Interviewer: The target is a STAS domain-containing protein: MTINLPDSPSAPTVDPHWTMSHGDSAFYEIKFTQGTTLNRFLLDEIGSQYCRQNENDRIRVIVHLSGLVDVCPDVAAHLSKAPESTRLALFGNSHVDQVLSGFLMADLSTTKIAKYVTRFDDAIAFLKE

The starting binder is an antibody Fv, its heavy and light chains each numbered sequentially: VH: EVHLVESGGALVKPGGSLKLSCAASGFKSRNIEMSWVRQTPDKRLEWVATINLWAEVKYYPDSVKGQFTISRDNAKNTLYLQMSSLKSEDTAMYYCSIRQRAKRAYWGQGTSVTVSS VL: DVLMTQTPLSLPVSLGDQASISCKSSQSLVYRDGTNWLEWYLQKPGQSPKLLVYKGSDRLSGVPDRFSGSGSGTDFTLKISRVEAEDLGTYYCFQDNFTQRAFGGGTKLEIK

Modelled complex:
Amino acid sequence: MTINLPDSPSAPTVDPHWTMSHGDSAFYEIKFTQGTTLNRFLLDEIGSQYCRQNENDRIRVIVHLSGLVDVCPDVAAHLSKAPESTRLALFGNSHVDQVLSGFLMADLSTTKIAKYVTRFDDAIAFLKE
Amino acid sequence: EVHLVESGGALVKPGGSLKLSCAASGFKSRNIEMSWVRQTPDKRLEWVATINLWAEVKYYPDSVKGQFTISRDNAKNTLYLQMSSLKSEDTAMYYCSIRQRAKRAYWGQGTSVTVSS
Amino acid sequence: DVLMTQTPLSLPVSLGDQASISCKSSQSLVYRDGTNWLEWYLQKPGQSPKLLVYKGSDRLSGVPDRFSGSGSGTDFTLKISRVEAEDLGTYYCFQDNFTQRAFGGGTKLEIK
Repeated sequence: MTINLPDSPSAPTVDPHWTMSHGDSAFYEIKFTQGTTLNRFLLDEIGSQYCRQNENDRIRVIVHLSGLVDVCPDVAAHLSKAPESTRLALFGNSHVDQVLSGFLMADLSTTKIAKYVTRFDDAIAFLKE
Repeated sequence: EVHLVESGGALVKPGGSLKLSCAASGFKSRNIEMSWVRQTPDKRLEWVATINLWAEVKYYPDSVKGQFTISRDNAKNTLYLQMSSLKSEDTAMYYCSIRQRAKRAYWGQGTSVTVSS
Repeated sequence: DVLMTQTPLSLPVSLGDQASISCKSSQSLVYRDGTNWLEWYLQKPGQSPKLLVYKGSDRLSGVPDRFSGSGSGTDFTLKISRVEAEDLGTYYCFQDNFTQRAFGGGTKLEIK
């Protein structure tokens, strides 16, 4: 059992590793600061904040992959535990983005939890099903 | 309807151990944050543990760090609190709480723990 | 850990009075999205605490509009414009920054 006591990323600073906003699409969008590594603690913080800001029971999020430089292996394992109704539109436009999307989706037993897309309309279509 | 039932509270001698349970029902998603909060005899509320959504990230205040362990069984929708090395200051009513969203926070009725020589 | 200082500890009132409860935190409660991670709870005797106000100022559905939460950052206030008998009990402020949580010491609202 691993015990993680105080998570430093929750400290109040002006330099967050990520932001969340509500766009025109009626879906929340996650963006990362350039140079960000996604680990399970960051995943947990993002998920908790999403649930605090969104009263919808279904998770429907556009994840902008630009800014990410790496995805830790434990992230994919935790995403594989997500409820089947979860939809993550992994939005990107570079080779790095495509590779990182592959890491995120490598362990998914449910193929509908996440999808890599390069056009915003495709992200919207996936979140609507 | 969300329903939380705590159990396992008892009278325990100092240094003893106890495992609390909270059976949760009436929610549709494992997208929930689950916590233990205790209320001491002087009516102060103290958060003692949280486990979130689907990660096994666990959070504790300094006061119970290394003494309490939170865990959950998602298949049974059951939250646990393993308490060890109990002291008289751990005497309290222990509440289970869950949060699904900003507006949907729920508490059980509590289970009583008394640590007395 | 974040320390929450709640004043007064006891607030005797007559029915119909205005009541004001202060909560101060040792750290800013503004989260990354600009919202304040501060809640107000009411606990009546023999009951578990019940949420009244979230995000510093937003009332839960069914909470009367005589309850008003305000403030930001480190200083927060709950006001009750005209106290009714059903408002009596102990009020707690609560902060939650995802990694740790803390309650204020409580304010007992009672008839003088």

Where does it sit?

Designer: On a helical stretch of the target including D44, S48 and R52, and on the neighbouring loops around E55 and P83. All structures and binding outcomes here are computed, not measured. Binder residues carry the label heavy or light, unlabelled ones are the target's, and the template is the best design so far.

Interviewer: The first mutant combines heavy N31F and heavy N52Y. Heavy N31 rests against I59 and P83, while heavy N52 hydrogen-bonds to D44. Is predicted binding lower or higher?

Designer: Higher, so both mutations enter the template. Heavy F31 contacts C51 and I59, and heavy Y52 lies against D44 and S48. The rings may bury more surface, though this mutant cannot separate their contributions.

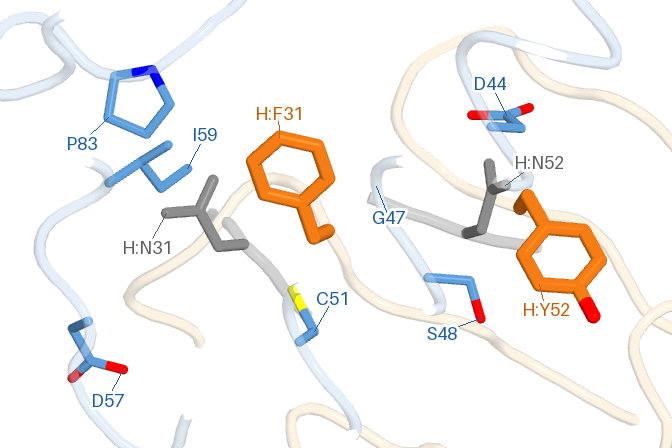
Heavy N31F and N52Y near target D44, S48, C51 and I59, with old side chains gray, new ones orange and target residues blue. Each close-up shows one of several predicted models, with close polar atoms joined by dashes; a bond that most other predictions lack is treated as absent in the text.

Interviewer: Take heavy R104L with light Y31F. The arginine forms salt bridges with E55 and D57, and the tyrosine hydrogen-bonds to Q49. Is complex formation favoured or disfavoured?

Designer: Disfavoured in the prediction. Heavy L104 has no lasting contact, and light F31 still meets Q49 but lacks the hydroxyl. Either polar loss could be responsible.

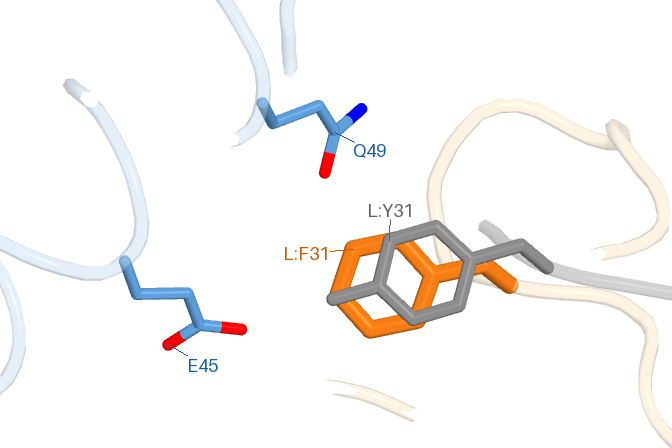
Light Y31F with target E45 and Q49.

Interviewer: Light K55 hydrogen-bonds to the backbone of R52. Is light K55D better, worse or the same as the template?

Designer: Predicted to be far worse, with no reliable placement on the target. Aspartate is shorter and cannot donate that bond, which may explain it.

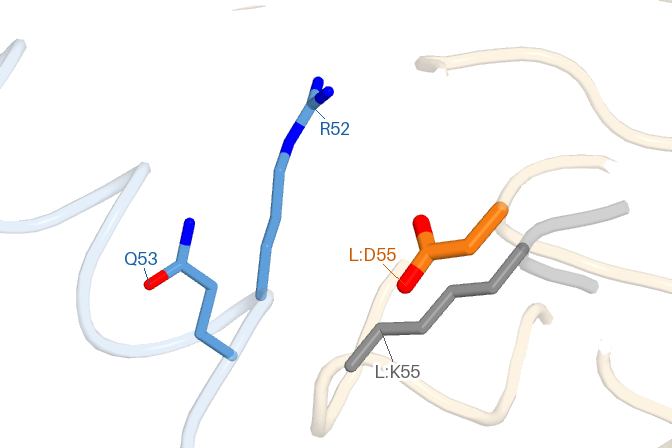
Light K55D with target R52 and Q53.

Interviewer: Heavy A55 sits against R40, D44 and H78, with its backbone bonded to the first two. How is binding affected by heavy A55V?

Designer: Very negatively, by prediction. The binder shifts, the valine touches only D44, and heavy W54 loses its bond to H78. The spot seems too tight for a larger side chain.

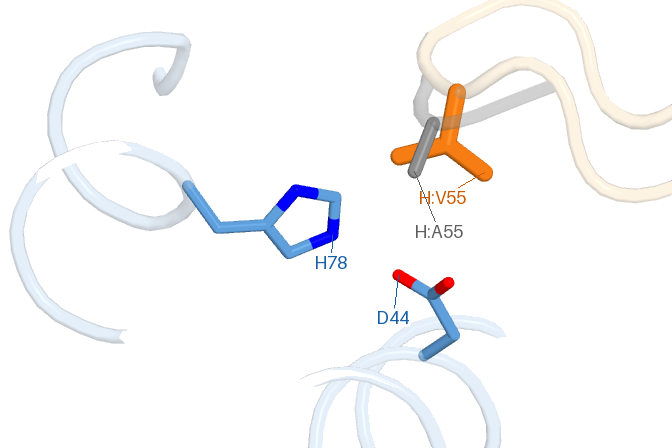
Heavy A55V with target D44 and H78, the old binder overlaid on the new pose.

Interviewer: Heavy F31 contacts C51 and I59, and light K55 has its bond to R52. Could heavy F31P with light K55I weaken the interaction?

Designer: Yes, it is predicted to. Neither new residue keeps a stable contact. Proline may distort the loop, and isoleucine cannot replace the lysine's hydrogen bond, but their effects are confounded.

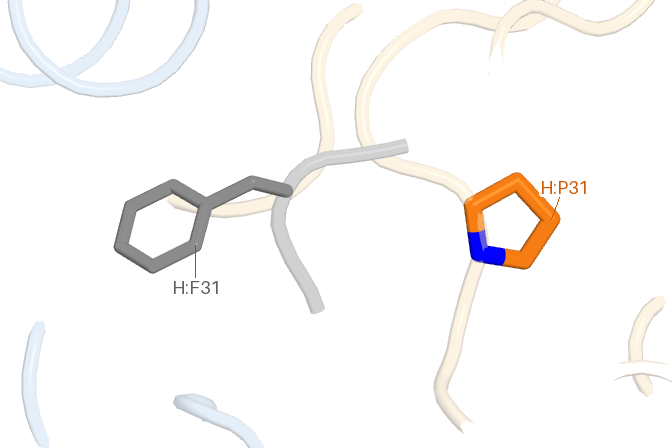
Heavy F31P, the old binder overlaid on the new pose.

Interviewer: Light D33 hydrogen-bonds to Q53. Does light D33N show enhanced affinity?

Designer: No, predicted affinity is comparable, and the template stays. The asparagine only grazes Q53, suggesting that neither the bond nor the charge matters much.

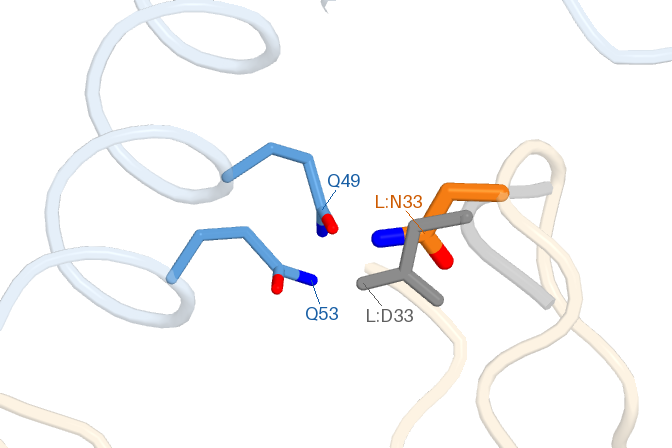
Light D33N with target Q49 and Q53.

Interviewer: Light Y31 leans on and bonds to Q49, and light D96 forms a salt bridge with R52. Is binding lower or higher after light Y31G with light D96N?

Designer: Much lower in the model, which finds no dependable binding position. A ring and a charge disappear together, so either might be the cause.

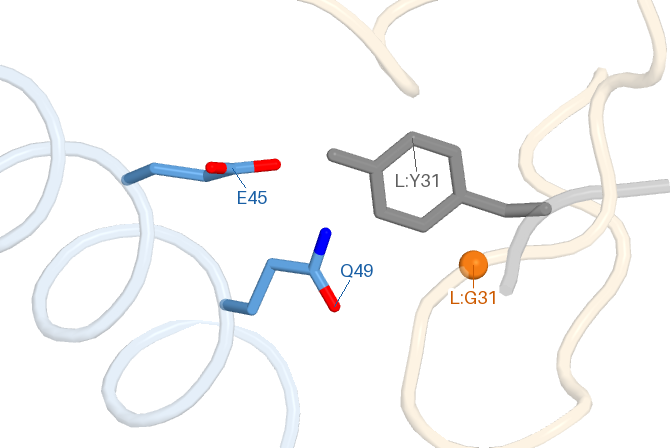
Light Y31G with target E45 and Q49.

Interviewer: Does light D96L alone, replacing that partner of R52, favour or disfavour the complex?

Designer: It is predicted to disfavour it strongly. Leucine touches R52 and bonds to it through the backbone, but the binder moves. Heavy R99 and light R101 also lie near R52, so an acid may be needed to offset the clustered positive charge.

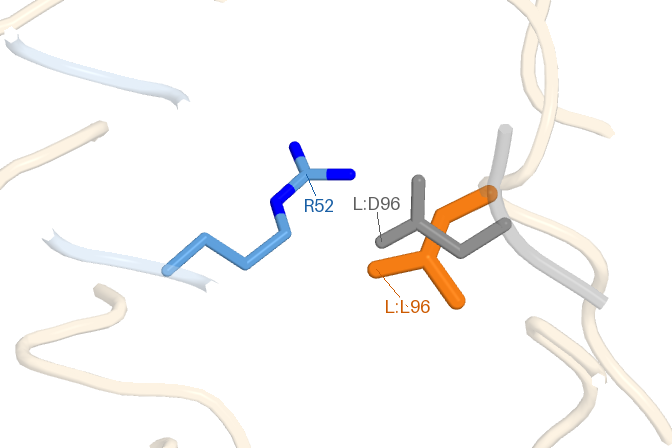
Light D96L with target R52.

Interviewer: Light F98 lies against D44, E45 and S48. Is light F98Y better, worse or the same?

Designer: Far worse, as computed. The binder repositions and the tyrosine has no consistent contact. There may be no room for the added hydroxyl against the helix.

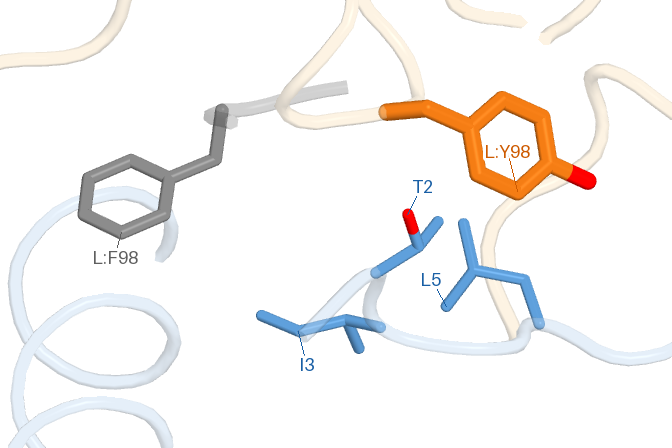
Light F98Y with target T2, I3 and L5, the old binder overlaid on the new pose.

Interviewer: Heavy R30 bonds to the K81 backbone and contacts A82 and P83, while heavy A55 sits by R40, D44 and H78. How do heavy R30I and heavy A55Q together affect binding?

Designer: The predicted effect is strongly negative. In a shifted pose, the isoleucine just brushes P83 and the glutamine bonds to S48. Crowding at heavy position 55 would fit the valine result, but losing the arginine could also contribute.

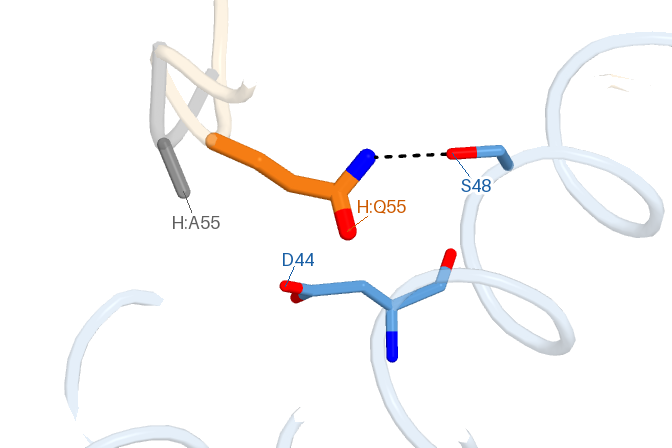
Heavy A55Q with target D44 and S48, the old binder overlaid on the new pose.

Interviewer: Heavy V57 touches R40, F41 and D44, with a backbone bond to D44. Could heavy V57G weaken the interaction?

Designer: Unlikely; it is predicted to strengthen it, and this becomes the template. The backbone bond survives, while heavy Y59, light F98 and light T99 now reach F41. Removing the side chain may let these neighbours settle closer.

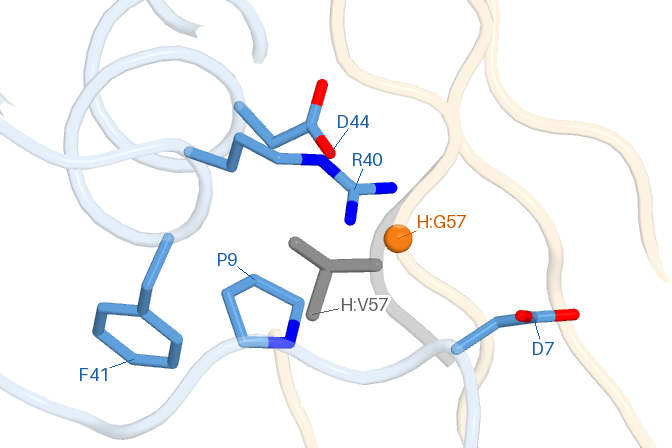
Heavy V57G with target R40, F41 and D44.

Interviewer: Heavy Y52 covers D44 and S48. Does the reversion, heavy Y52N, enhance affinity?

Designer: No, predicted affinity is greatly diminished. Asparagine regains its bond to D44, but heavy W54 loses contacts with H78 and K81. This isolates the tyrosine's value in the present template, where it probably both covers the helix and supports the tryptophan.

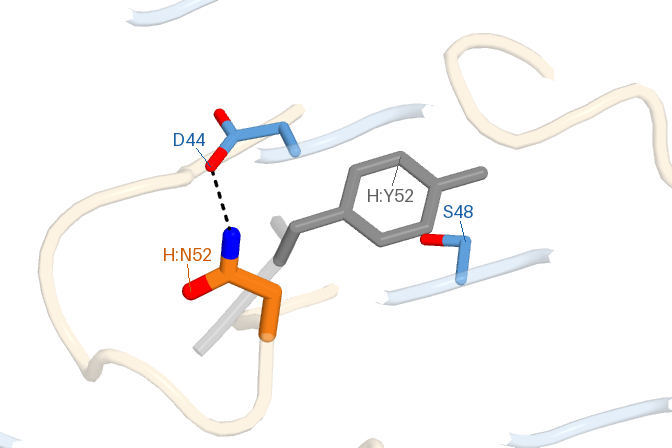
Heavy Y52N with target D44 and S48.

Interviewer: Light D96 still pairs with R52. Is binding lower or higher after light D96S?

Designer: Far lower, the prediction says. Serine hydrogen-bonds to R52, yet the pose changes and heavy E33 loses its own salt bridge to that arginine. As with leucine, contact apparently cannot substitute for charge.

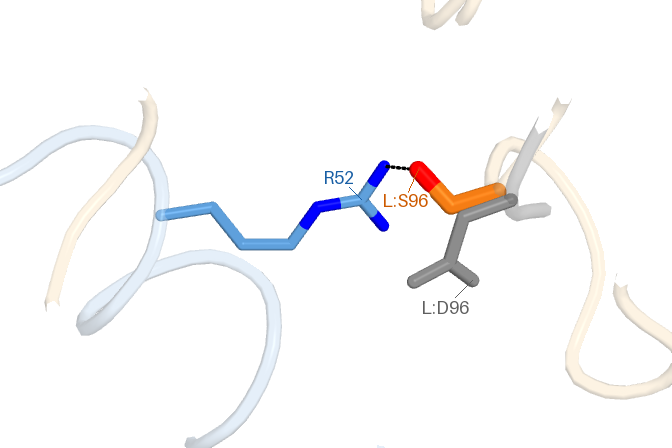
Light D96S with target R52.

Interviewer: Heavy F31 now touches G47, C51, I59, A82 and P83. Is complex formation favoured or disfavoured by heavy F31I?

Designer: Favoured in the model, so it joins the template. The isoleucine makes no persistent contact, but heavy R30 gains backbone bonds to S80 and A82. The benefit may come from repositioning that neighbour. The earlier proline mutant also lost contact here and fared worse, so simply removing the ring may not suffice.

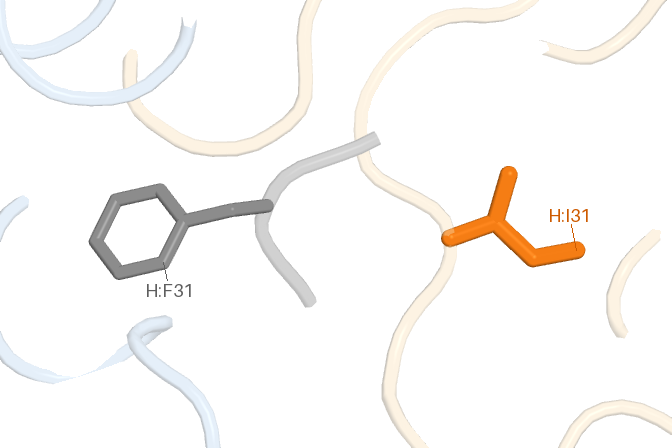
Heavy F31I, the old binder overlaid on the new pose.

Interviewer: Light T99 only skims A11 and P12. Is light T99R better, worse or the same?

Designer: Worse, by prediction. Arginine adds a salt bridge with E45 and a bond to the A11 backbone, but heavy W54 loses contacts with D44 and K81. That trade appears unfavourable.

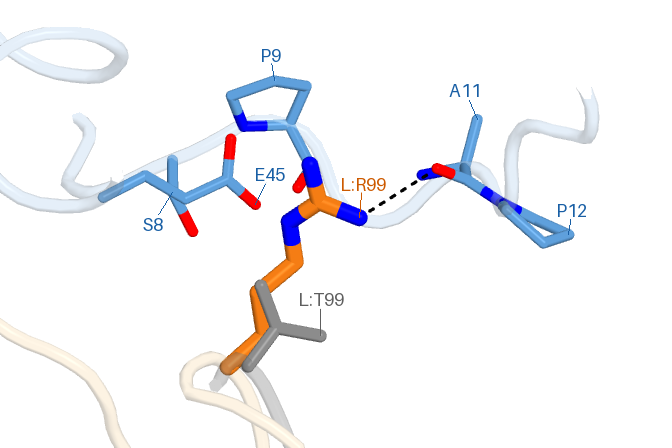
Light T99R with target A11, P12 and E45.

Interviewer: Light D58 has no regular contact with the target. How is binding affected by light D58N?

Designer: Very negatively in the prediction, so the template stays. The asparagine makes no regular contact either, yet heavy R30 loses its hold on S80, K81 and A82. The contacts don't explain this distant effect.

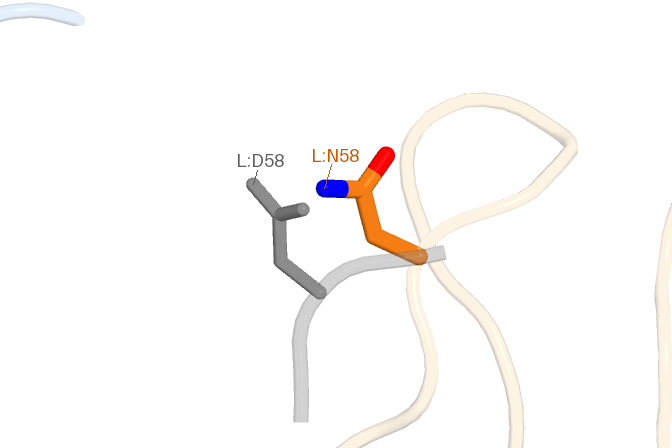
Light D58N in close-up.

Interviewer: Which design comes out best?

Designer: The one carrying heavy N31I, N52Y and V57G, predicted to bind far better than the start, with a confidently modelled interface: VH: EVHLVESGGALVKPGGSLKLSCAASGFKSRIIEMSWVRQTPDKRLEWVATIYLWAEGKYYPDSVKGQFTISRDNAKNTLYLQMSSLKSEDTAMYYCSIRQRAKRAYWGQGTSVTVSS VL: DVLMTQTPLSLPVSLGDQASISCKSSQSLVYRDGTNWLEWYLQKPGQSPKLLVYKGSDRLSGVPDRFSGSGSGTDFTLKISRVEAEDLGTYYCFQDNFTQRAFGGGTKLEIK

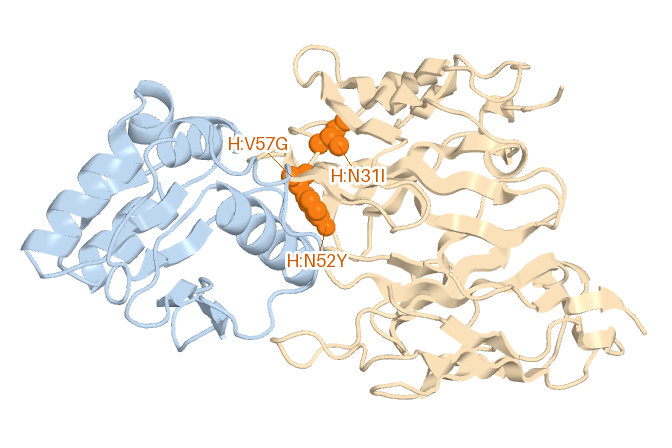
The final complex, target pale blue and binder pale orange, with side chains that differ from the start as orange spheres.

Interviewer: What does this target want from a binder?

Designer: Around R52, the predictions favour an acid at light 96, alongside heavy E33, and a lysine at light 55 to reach the backbone. Against the helix at D44 and S48, they favour tyrosine at heavy 52 and phenylalanine at light 98, with small residues nearby: alanine at heavy 55 and glycine at heavy 57.

Isoleucine is preferred at heavy 31, with heavy R30 and W54 holding the region around K81. Heavy R101 and R104 engage the loop at E55 and D57, and light Y31 meets Q49, though none of these is tested alone. Light 33 tolerates asparagine.

The predictions argue against neutralising light D96 or light D58, enlarging heavy A55, adding a hydroxyl to light F98, or gaining a salt bridge at the expense of heavy W54's contacts.